Designing a nanobody against HapK

A glutamate projects from a helix of HapK, a bacterial REDY-like protein, and takes hydrogen bonds from both CDR1 and CDR2 of the starting nanobody. Around it lies a mostly helical site where charged side chains mix with hydrophobic ones. Every structure and binding outcome here is computed, not measured.

Target sequence: MPIVRFVFAALKPGVSAADYERFEREVDYVTAARLKTIVSYRTHRITETGAGLSGGPWDYVERIEVTDRAAYEVELALAGKELIDELYEKYLDKSKTVSVWSELVEP

Starting binder: QVQLVESGGGLVQAEGSLRLSCLVSGDIDGSYYIGWYRQAPGKQREFVARISSFGSEKYADSVRGRFTISKDNSKKTLYLQMGSLQPEDTAVYYCRLVYGEIYWGQGTQVTVSS

Predicted complex (target, then binder):
């Protein structure tokens, strides 16, 4: 059963989308690929919002598929700490970050 | 298998300087973070400084302006240049690498006398 976290993220004021996306490709994707609990990690740029979400503060949605939620949270707190710190110091507004955990509704 | 070996610790007088080295054995490439933590007697291990494979640096507030982290990729060595040392900097200093897993060195003692 796929266990997936969706993270909605906003850039800090003045942060270039191109700079953040370069960091995602060169640092975040590479680092995430080395973590044992992350099956896949991809960041999506929000190009527009549907009805009911107009005016939301988010610029990106991240999809993080993991092997096990508890193991992922431990691994992220330890081996992901430096990456997460850099993300929120340089690129993302932590106060606007929200997330949900999900399971696939199988056909 | 990656291993980290620290060196350069010792006894130094207050306001003195030391340079710590951490030799990284094994193959690492791409994205990683490497840095220094320290542990004074009776205290928890605390962050000192770190540098990413792409050169992004971070320092604890207590050492900012006095310590400089750097790396020499050709020698596979991480450095911590410590200046304006104070007795409060006395601790065992540990090299830490984040490269998929977390690797620690054995530690090197730094003692700053008043």
């Amino acid at each position: 059963m796929p266990i997936v976290r969706f993270v909605f993220a906003a850039l800090k004021p003045g942060v270039s989308a191109a700079d953040y996306e370069r960091f995602e490709r060169e640092v975040d994707y590479v680092t995430a690929a080395r973590l044992k609990t992350i099956v896949s990690y991809r960041t999506h740029r929000i190009t527009e919002t549907g009805a009911g979400l107009s005016g939301g503060p988010w610029d990106y949605v991240e999809r993080i598929e993991v092997t096990d939620r508890a193991a992922y949270e431990v691994e992220l707190a330890l081996a992901g700490k430096e990456l997460i710190d850099e993300l929120y110091e340089k690129y993302l507004d932590k106060s606007k970050t929200v997330s949900v955990w999900s399971e696939l509704v199988e056909p | 298998q990656v291993q980290l070996v620290e060196s350069g610790g010792g006894l130094v007088q207050a306001e003195g300087s030391l340079r710590l080295s951490c030799l990284v054995s094994g193959d690492i490439d791409g994205s990683y973070y490497i840095g220094w933590y320290r542990q004074a007697p009776g205290k928890q291990r605390e962050f000192v400084a770190r540098i990413s494979s792409f050169g992004s640096e971070k320092y604890a507030d207590s050492v900012r302006g006095r310590f400089t982290i750097s790396k020499d990729n050709s020698k596979k060595t991480l450095y911590l240049q410590m200046g304006s040392l104070q007795p409060e900097d006395t601790a065992v200093y540990y090299c830490r690498l984040v490269y998929g897993e977390i690797y620690w060195g054995q530690g090197t003692q730094v003692t700053v006398s008043s």

Numbering runs sequentially along each chain, not by an antibody scheme, and all swaps are in the binder. The glutamate is target Glu86, held initially by binder Tyr33 and Ser56. Elsewhere, the CDR1 backbone hydrogen-bonds to target Arg34, and CDR3 meets target Leu78, Ala79 and Glu82. Each design is built on and compared with the running best, initially the starting binder.

Problem: Is Ser31Ala with Ile102Val an upgrade?

Solution: Yes, a predicted upgrade. In CDR1, Ala31 keeps the backbone hydrogen bond to target Arg34, which needs no serine hydroxyl, and stays against target Val27 while leaving Val30. In CDR3, the shorter Val102 reaches target Ala79 but no longer Leu78. Binder Phe54 gains contact with target Phe23 and Glu86, so the smaller side chains may let the nanobody settle differently. Neither swap can be credited alone, and both carry forward.

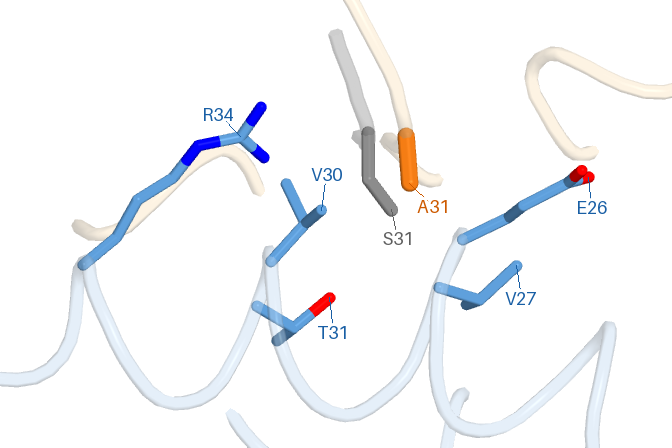
Ser31Ala, with the old side chain gray, the new one orange, and target Glu26, Val27, Val30 and Arg34 blue. The close-ups each come from a single predicted structure, whose polar contacts are dashed; the text goes by what most predictions agree on, which may be fewer bonds.

Problem: How does Asp29Tyr with Val102Ile look for binding?

Solution: Poor; predicted binding deteriorates. In the running best, the backbone of CDR1 Asp29 bonds to target Arg34 and binder Val102 touches target Ala79, but this design cannot be placed reliably. The starting binder accommodates isoleucine, making the bulky tyrosine the likelier cause. Both swaps are dropped.

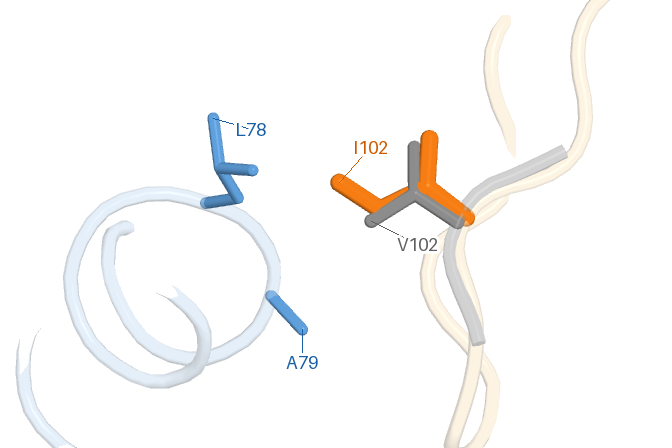
Val102Ile beside target Leu78 and Ala79.

Problem: How would you describe the impact of Asp29Gly on binding?

Solution: Negligible, going by the prediction. Glycine preserves the backbone hydrogen bond to target Arg34, which suggests that the aspartate side chain contributes little. The running best keeps Asp29.

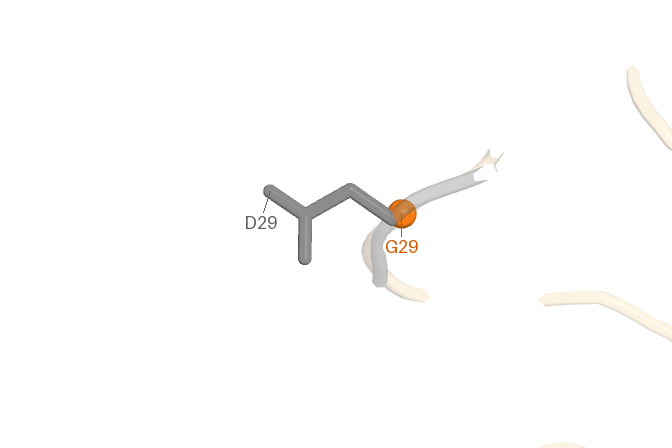
Asp29Gly, with no target residue near enough to draw.

Problem: If the Tyr33Gln variant were made, would it lose grip on the target?

Solution: Yes, its grip is expected to loosen greatly. Tyr33 in CDR1 lies against target Glu82 and Leu83 and hydrogen-bonds to Glu86. With glutamine, no dependable complex emerges. An amide can form hydrogen bonds but probably cannot replace the ring's broad packing surface. Tyrosine stays.

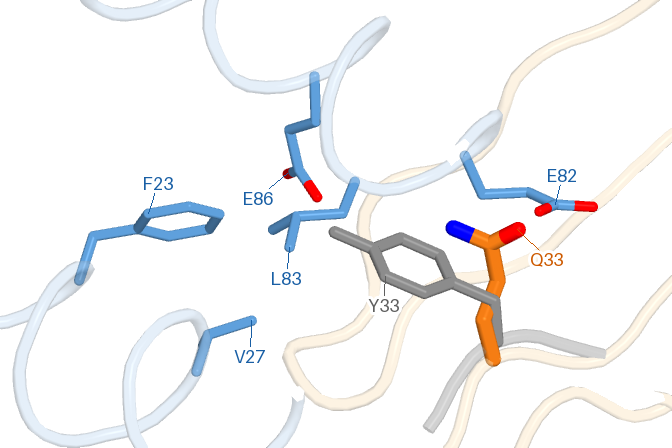
Tyr33Gln laid onto the earlier pose, near target Glu82, Leu83 and Glu86.

Problem: Can Ser52Val be regarded as beneficial for engagement of the target?

Solution: Yes, it is predicted to be highly beneficial. Ser52 in CDR2 has no lasting contact, whereas valine rests against target Glu86. Neighbouring binder Ser53 gains packing with target Phe23 and Val27 and a backbone hydrogen bond to Glu86. In exchange, binder Phe54 and Ser56 lose target Glu86, and binder Lys58 loses its salt bridge to target Asp85. The compact, branched valine probably seats the loop better by covering the glutamate's nonpolar stem. It joins the running best.

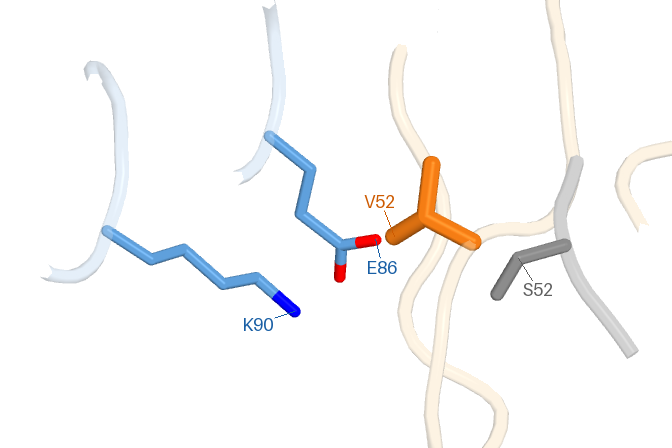
Ser52Val beside target Glu86 and Lys90.

Problem: Does Arg50Tyr with Glu101Gln weaken the interaction between binder and target?

Solution: Yes, it weakens the modelled interaction. Tyrosine at CDR2 position 50 leans on target Glu82 as arginine does, though without the complementary charge. In CDR3, neutral Gln101 gives up the salt bridge to target Lys36. Either lost charge could matter, and neither swap is kept.

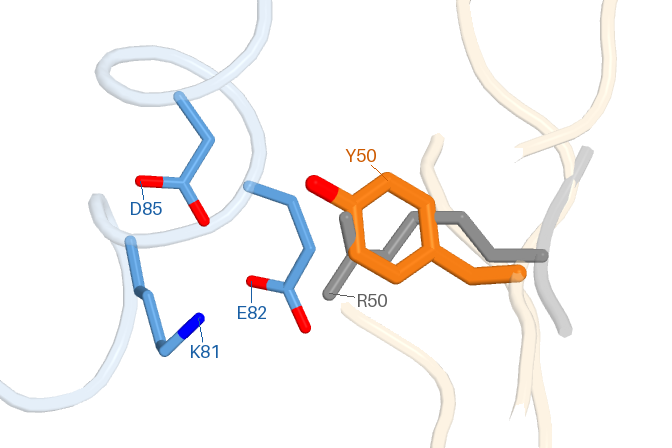
Arg50Tyr near target Lys81, Glu82 and Asp85.

Problem: Is Arg50Phe with Gly100Ile an upgrade?

Solution: No, a large predicted downgrade, with no trustworthy placement on the target. Phenylalanine removes a positive charge beside target Glu82. Gly100 in CDR3 only grazes target Arg34, Leu35 and Ala79, and isoleucine may crowd that space or strain the loop. The running best stands.

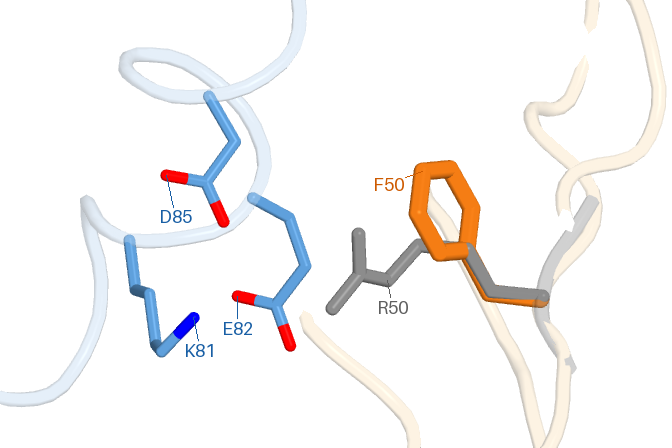
Arg50Phe laid onto the earlier pose, near target Lys81, Glu82 and Asp85.

Problem: How does Arg50Gln with Arg96Ser look for binding?

Solution: Very poor; computed binding deteriorates sharply, and the binder's position becomes uncertain. Both arginines meet target Glu82 in the running best, with CDR3 Arg96 forming a salt bridge and also bonding to the backbone of target Leu78. Removing both charges plausibly leaves that acidic patch without a partner. The arginines stay.

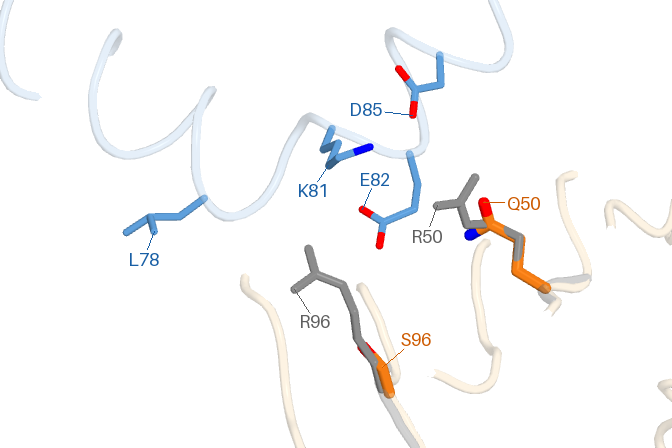
Arg50Gln and Arg96Ser laid onto the earlier pose, near target Leu78, Glu82 and Asp85.

Problem: How would you describe the impact of Glu57Thr with Val98Thr on binding?

Solution: Positive, according to the prediction. In CDR3, Thr98 retains valine's contact with target Ala79 and adds a hydrogen bond to Glu82, as suits a side chain of similar shape bearing a hydroxyl. CDR2 position 57 has no persistent contact either way, although shedding a negative charge might help against an acidic helix. The effects are not separated, and both swaps carry forward.

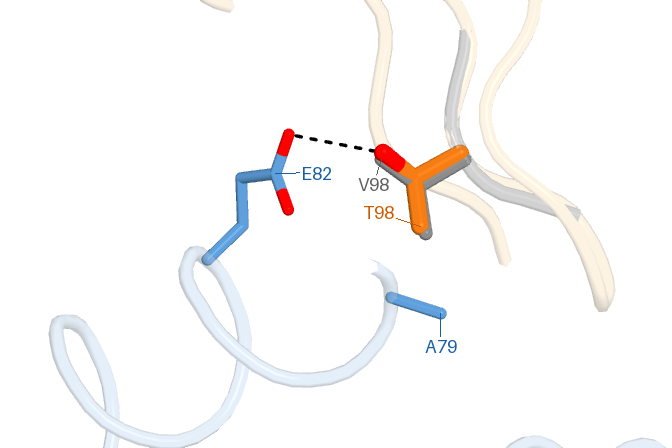
Val98Thr beside target Ala79 and Glu82.

Problem: If the Ser56Glu variant were made, would it lose grip on the target?

Solution: Yes, its predicted grip would be far looser. Ser56 in CDR2 hydrogen-bonds to target Lys90. Glutamate could in principle pair with that lysine, yet no convincing complex forms. Its length, or repulsion from target Glu86, may be responsible. Serine is retained.

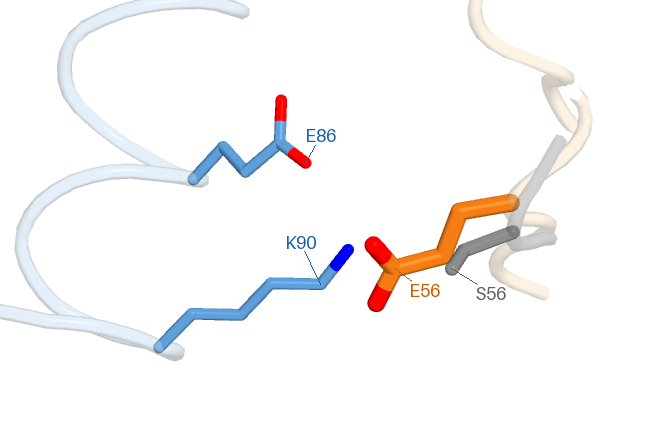
Ser56Glu laid onto the earlier pose, near target Glu86 and Lys90.

Problem: Can Ala31Ser with Phe54Asn be regarded as beneficial for engagement of the target?

Solution: No, the pair is predicted to be severely detrimental, leaving no settled binding mode. Binder Ala31 touches target Val27, while Phe54 in CDR2 spreads across target Arg22, Phe23, Glu26 and Val27. Since the starting binder docks with Ser31, trading the broad ring for a small polar amide is probably the greater loss. Both swaps are discarded.

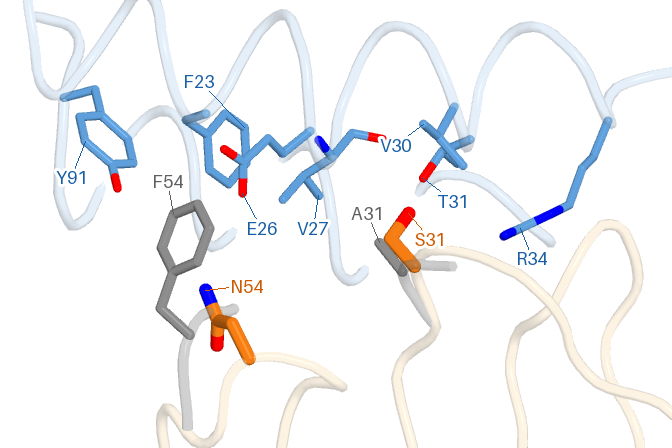
Ala31Ser and Phe54Asn laid onto the earlier pose, near target Phe23, Glu26, Val27 and Arg34.

Problem: Does Tyr33Asn with Val102Leu weaken the interaction?

Solution: Yes, it greatly weakens the computed interaction, and the design cannot be positioned with confidence. Asparagine seems too short to reproduce tyrosine's packing on target Glu82, Leu83 and Glu86, echoing the glutamine result. Leucine may also fit differently against target Ala79. The running best is unchanged.

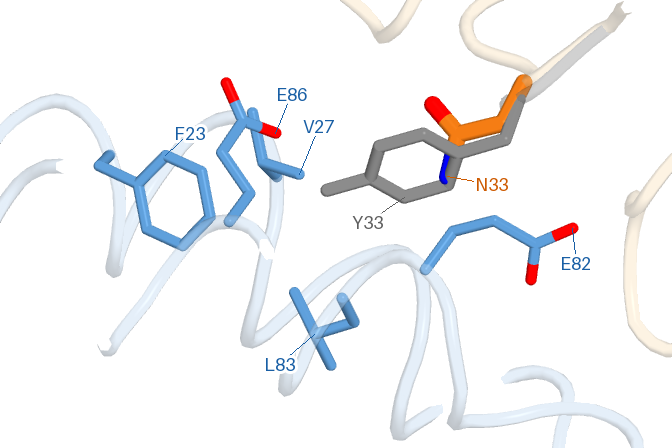
Tyr33Asn laid onto the earlier pose, near target Glu82, Leu83 and Glu86.

Problem: Is Glu101Asp an upgrade?

Solution: No, more of a sidegrade in the prediction. The shorter aspartate only brushes target Lys36, where glutamate forms a salt bridge. That bridge appears dispensable, at least while a negative charge remains nearby. The binder keeps Glu101.

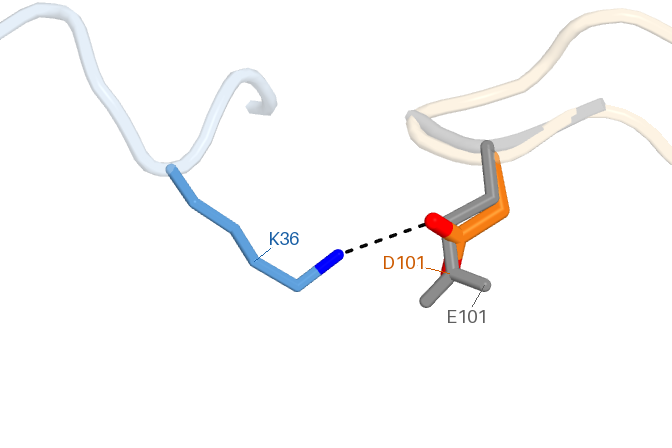
Glu101Asp beside target Lys36.

Problem: How does Val52Leu with Ser56Gly look for binding?

Solution: Very poor; predicted binding falls steeply. Leucine still contacts target Glu86, but glycine loses the hydrogen bond to target Lys90. The contacts alone hardly explain so large a drop; a bulkier side chain and a more flexible backbone may unsettle CDR2. Neither swap carries forward.

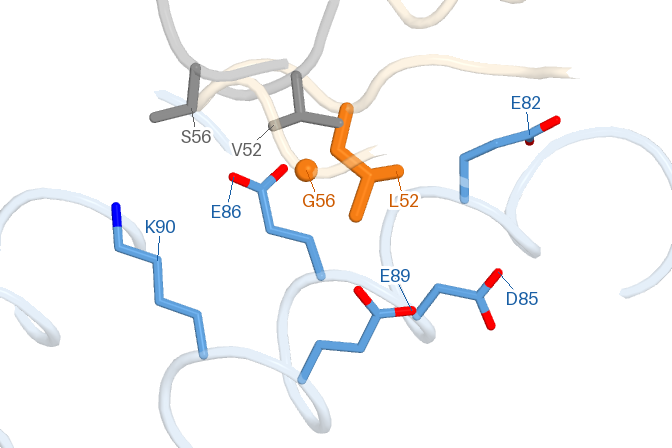
Val52Leu and Ser56Gly near target Asp85, Glu86, Glu89 and Lys90.

Problem: How would you describe the impact of Arg50Asn with Arg96Tyr on binding?

Solution: Negative, as modelled. Binder Asn50 scarcely reaches target Glu82, and binder Tyr96 offers it a hydrogen bond in place of a salt bridge, while losing the bond to target Leu78. Binder Thr98 gains packing on that glutamate, but binder Glu101 and Val102 release target Lys36 and Ala79, respectively. Neutral partners seem to suit this acidic spot less well. The design is set aside.

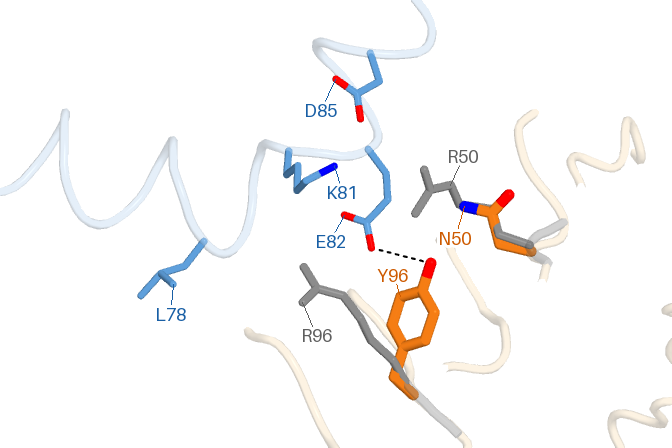
Arg96Tyr and Arg50Asn near target Leu78, Glu82 and Asp85.

Problem: If a variant with Gly30Asp and Phe54Leu were made, would it lose grip on the target?

Solution: Yes, a much looser grip is expected. CDR1 position 30 loses its faint contact with target Arg34. Binder Leu54 merely skims target Glu26 and Tyr91, while binder Ala31 and Ser53 come away from target Val27 and Phe23, respectively. Hydrophobicity alone may not replace a flat ring, though losing glycine could also distort CDR1. Both swaps are dropped.

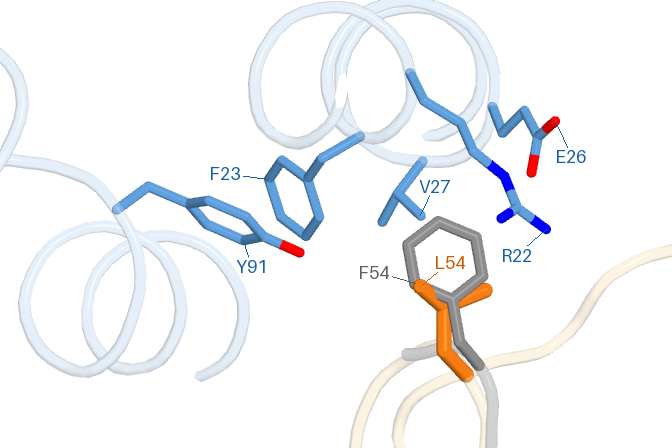
Phe54Leu among target Arg22, Phe23, Glu26, Val27 and Tyr91.

Problem: Can Gly100Ser be regarded as beneficial for engagement of the target?

Solution: No, it is predicted to be detrimental. Serine makes the same glancing contacts as glycine, but others shift. The binder loses the Asp29 bond to target Arg34 and the Glu101 bridge to target Lys36. Binder Val102 moves from target Ala79 to Leu78, and binder Thr98 gains packing on target Glu82. Even a small side chain seems to reshape CDR3 here, so glycine stays.

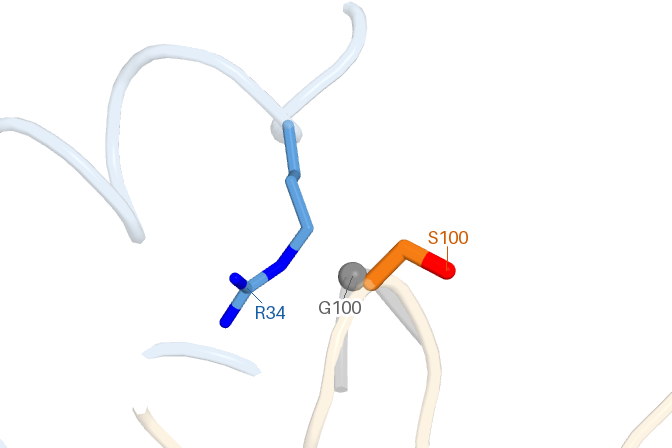
Gly100Ser beside target Arg34.

Problem: Does Tyr33Trp with Gly100Leu weaken the interaction?

Solution: Yes, the predicted interaction is far weaker, with no reliable docking arrangement. Tryptophan is larger than tyrosine and lacks its hydroxyl for bonding to target Glu86, while leucine adds bulk where even serine is unfavorable. Either could be responsible, and neither is kept.

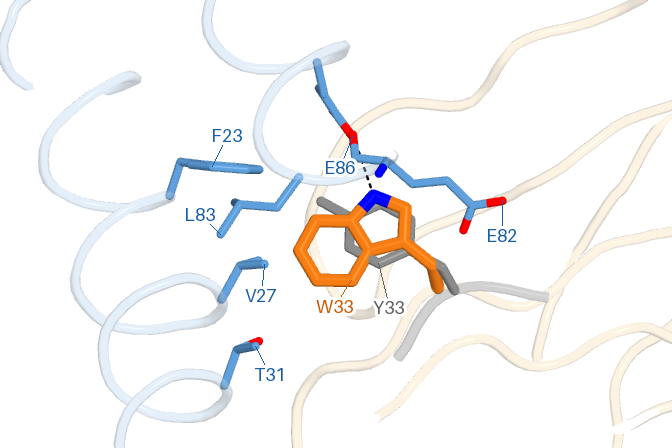
Tyr33Trp among target Phe23, Val27, Glu82, Leu83 and Glu86.

Problem: Is Asp29Glu with Arg96Lys an upgrade?

Solution: Yes, a computed upgrade. Both swaps conserve charge: binder Glu29 keeps the backbone bond to target Arg34, and binder Lys96 keeps the salt bridge to target Glu82. The bond to target Leu78 disappears, as does binder Val102's contact with target Ala79, so the contacts do not explain the gain. Both swaps carry forward.

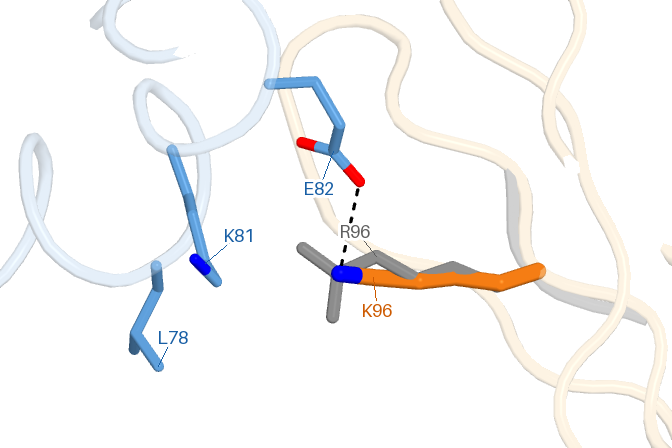
Arg96Lys near target Leu78, Lys81 and Glu82.

That design is the overall best, with predicted binding far better than the start. It carries Asp29Glu, Ser31Ala, Ser52Val, Glu57Thr, Arg96Lys, Val98Thr and Ile102Val.

Final binder: QVQLVESGGGLVQAEGSLRLSCLVSGDIEGAYYIGWYRQAPGKQREFVARIVSFGSTKYADSVRGRFTISKDNSKKTLYLQMGSLQPEDTAVYYCKLTYGEVYWGQGTQVTVSS

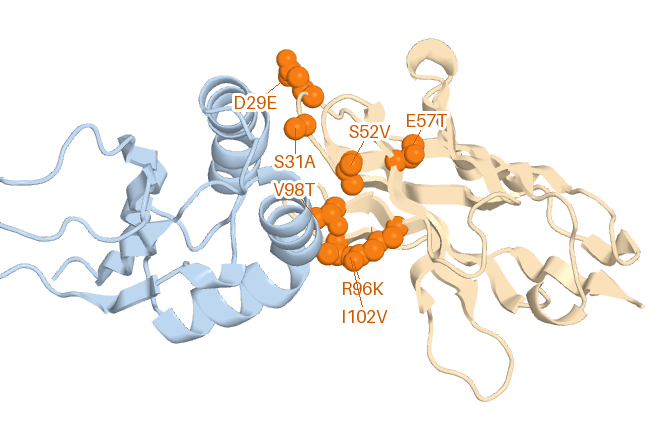
The whole final complex, with the target pale blue, the binder pale orange and the side chains that differ from the start as orange spheres.

What does HapK want from a binder? The predictions favor close packing across the target helices bearing Val27 and Glu86. On the binder, that means a ring with a hydroxyl at Tyr33, a compact branched side chain at Val52 and probably an aromatic ring at Phe54, supported by small hydrogen-bonding serines at 53 and 56. Facing target Glu82, they favor positive charges at binder positions 50 and 96 and a threonine at 98, although this evidence comes from paired swaps. Binder positions 29 and 31 hold target Arg34 through their backbones.

The predictions disfavor an amide side chain at binder position 33, glutamate at 56 and the replacement of Gly100, even by serine. Designs that remove the binder's Phe54 ring or neutralize its partners for target Glu82 also fare worse in predicted binding.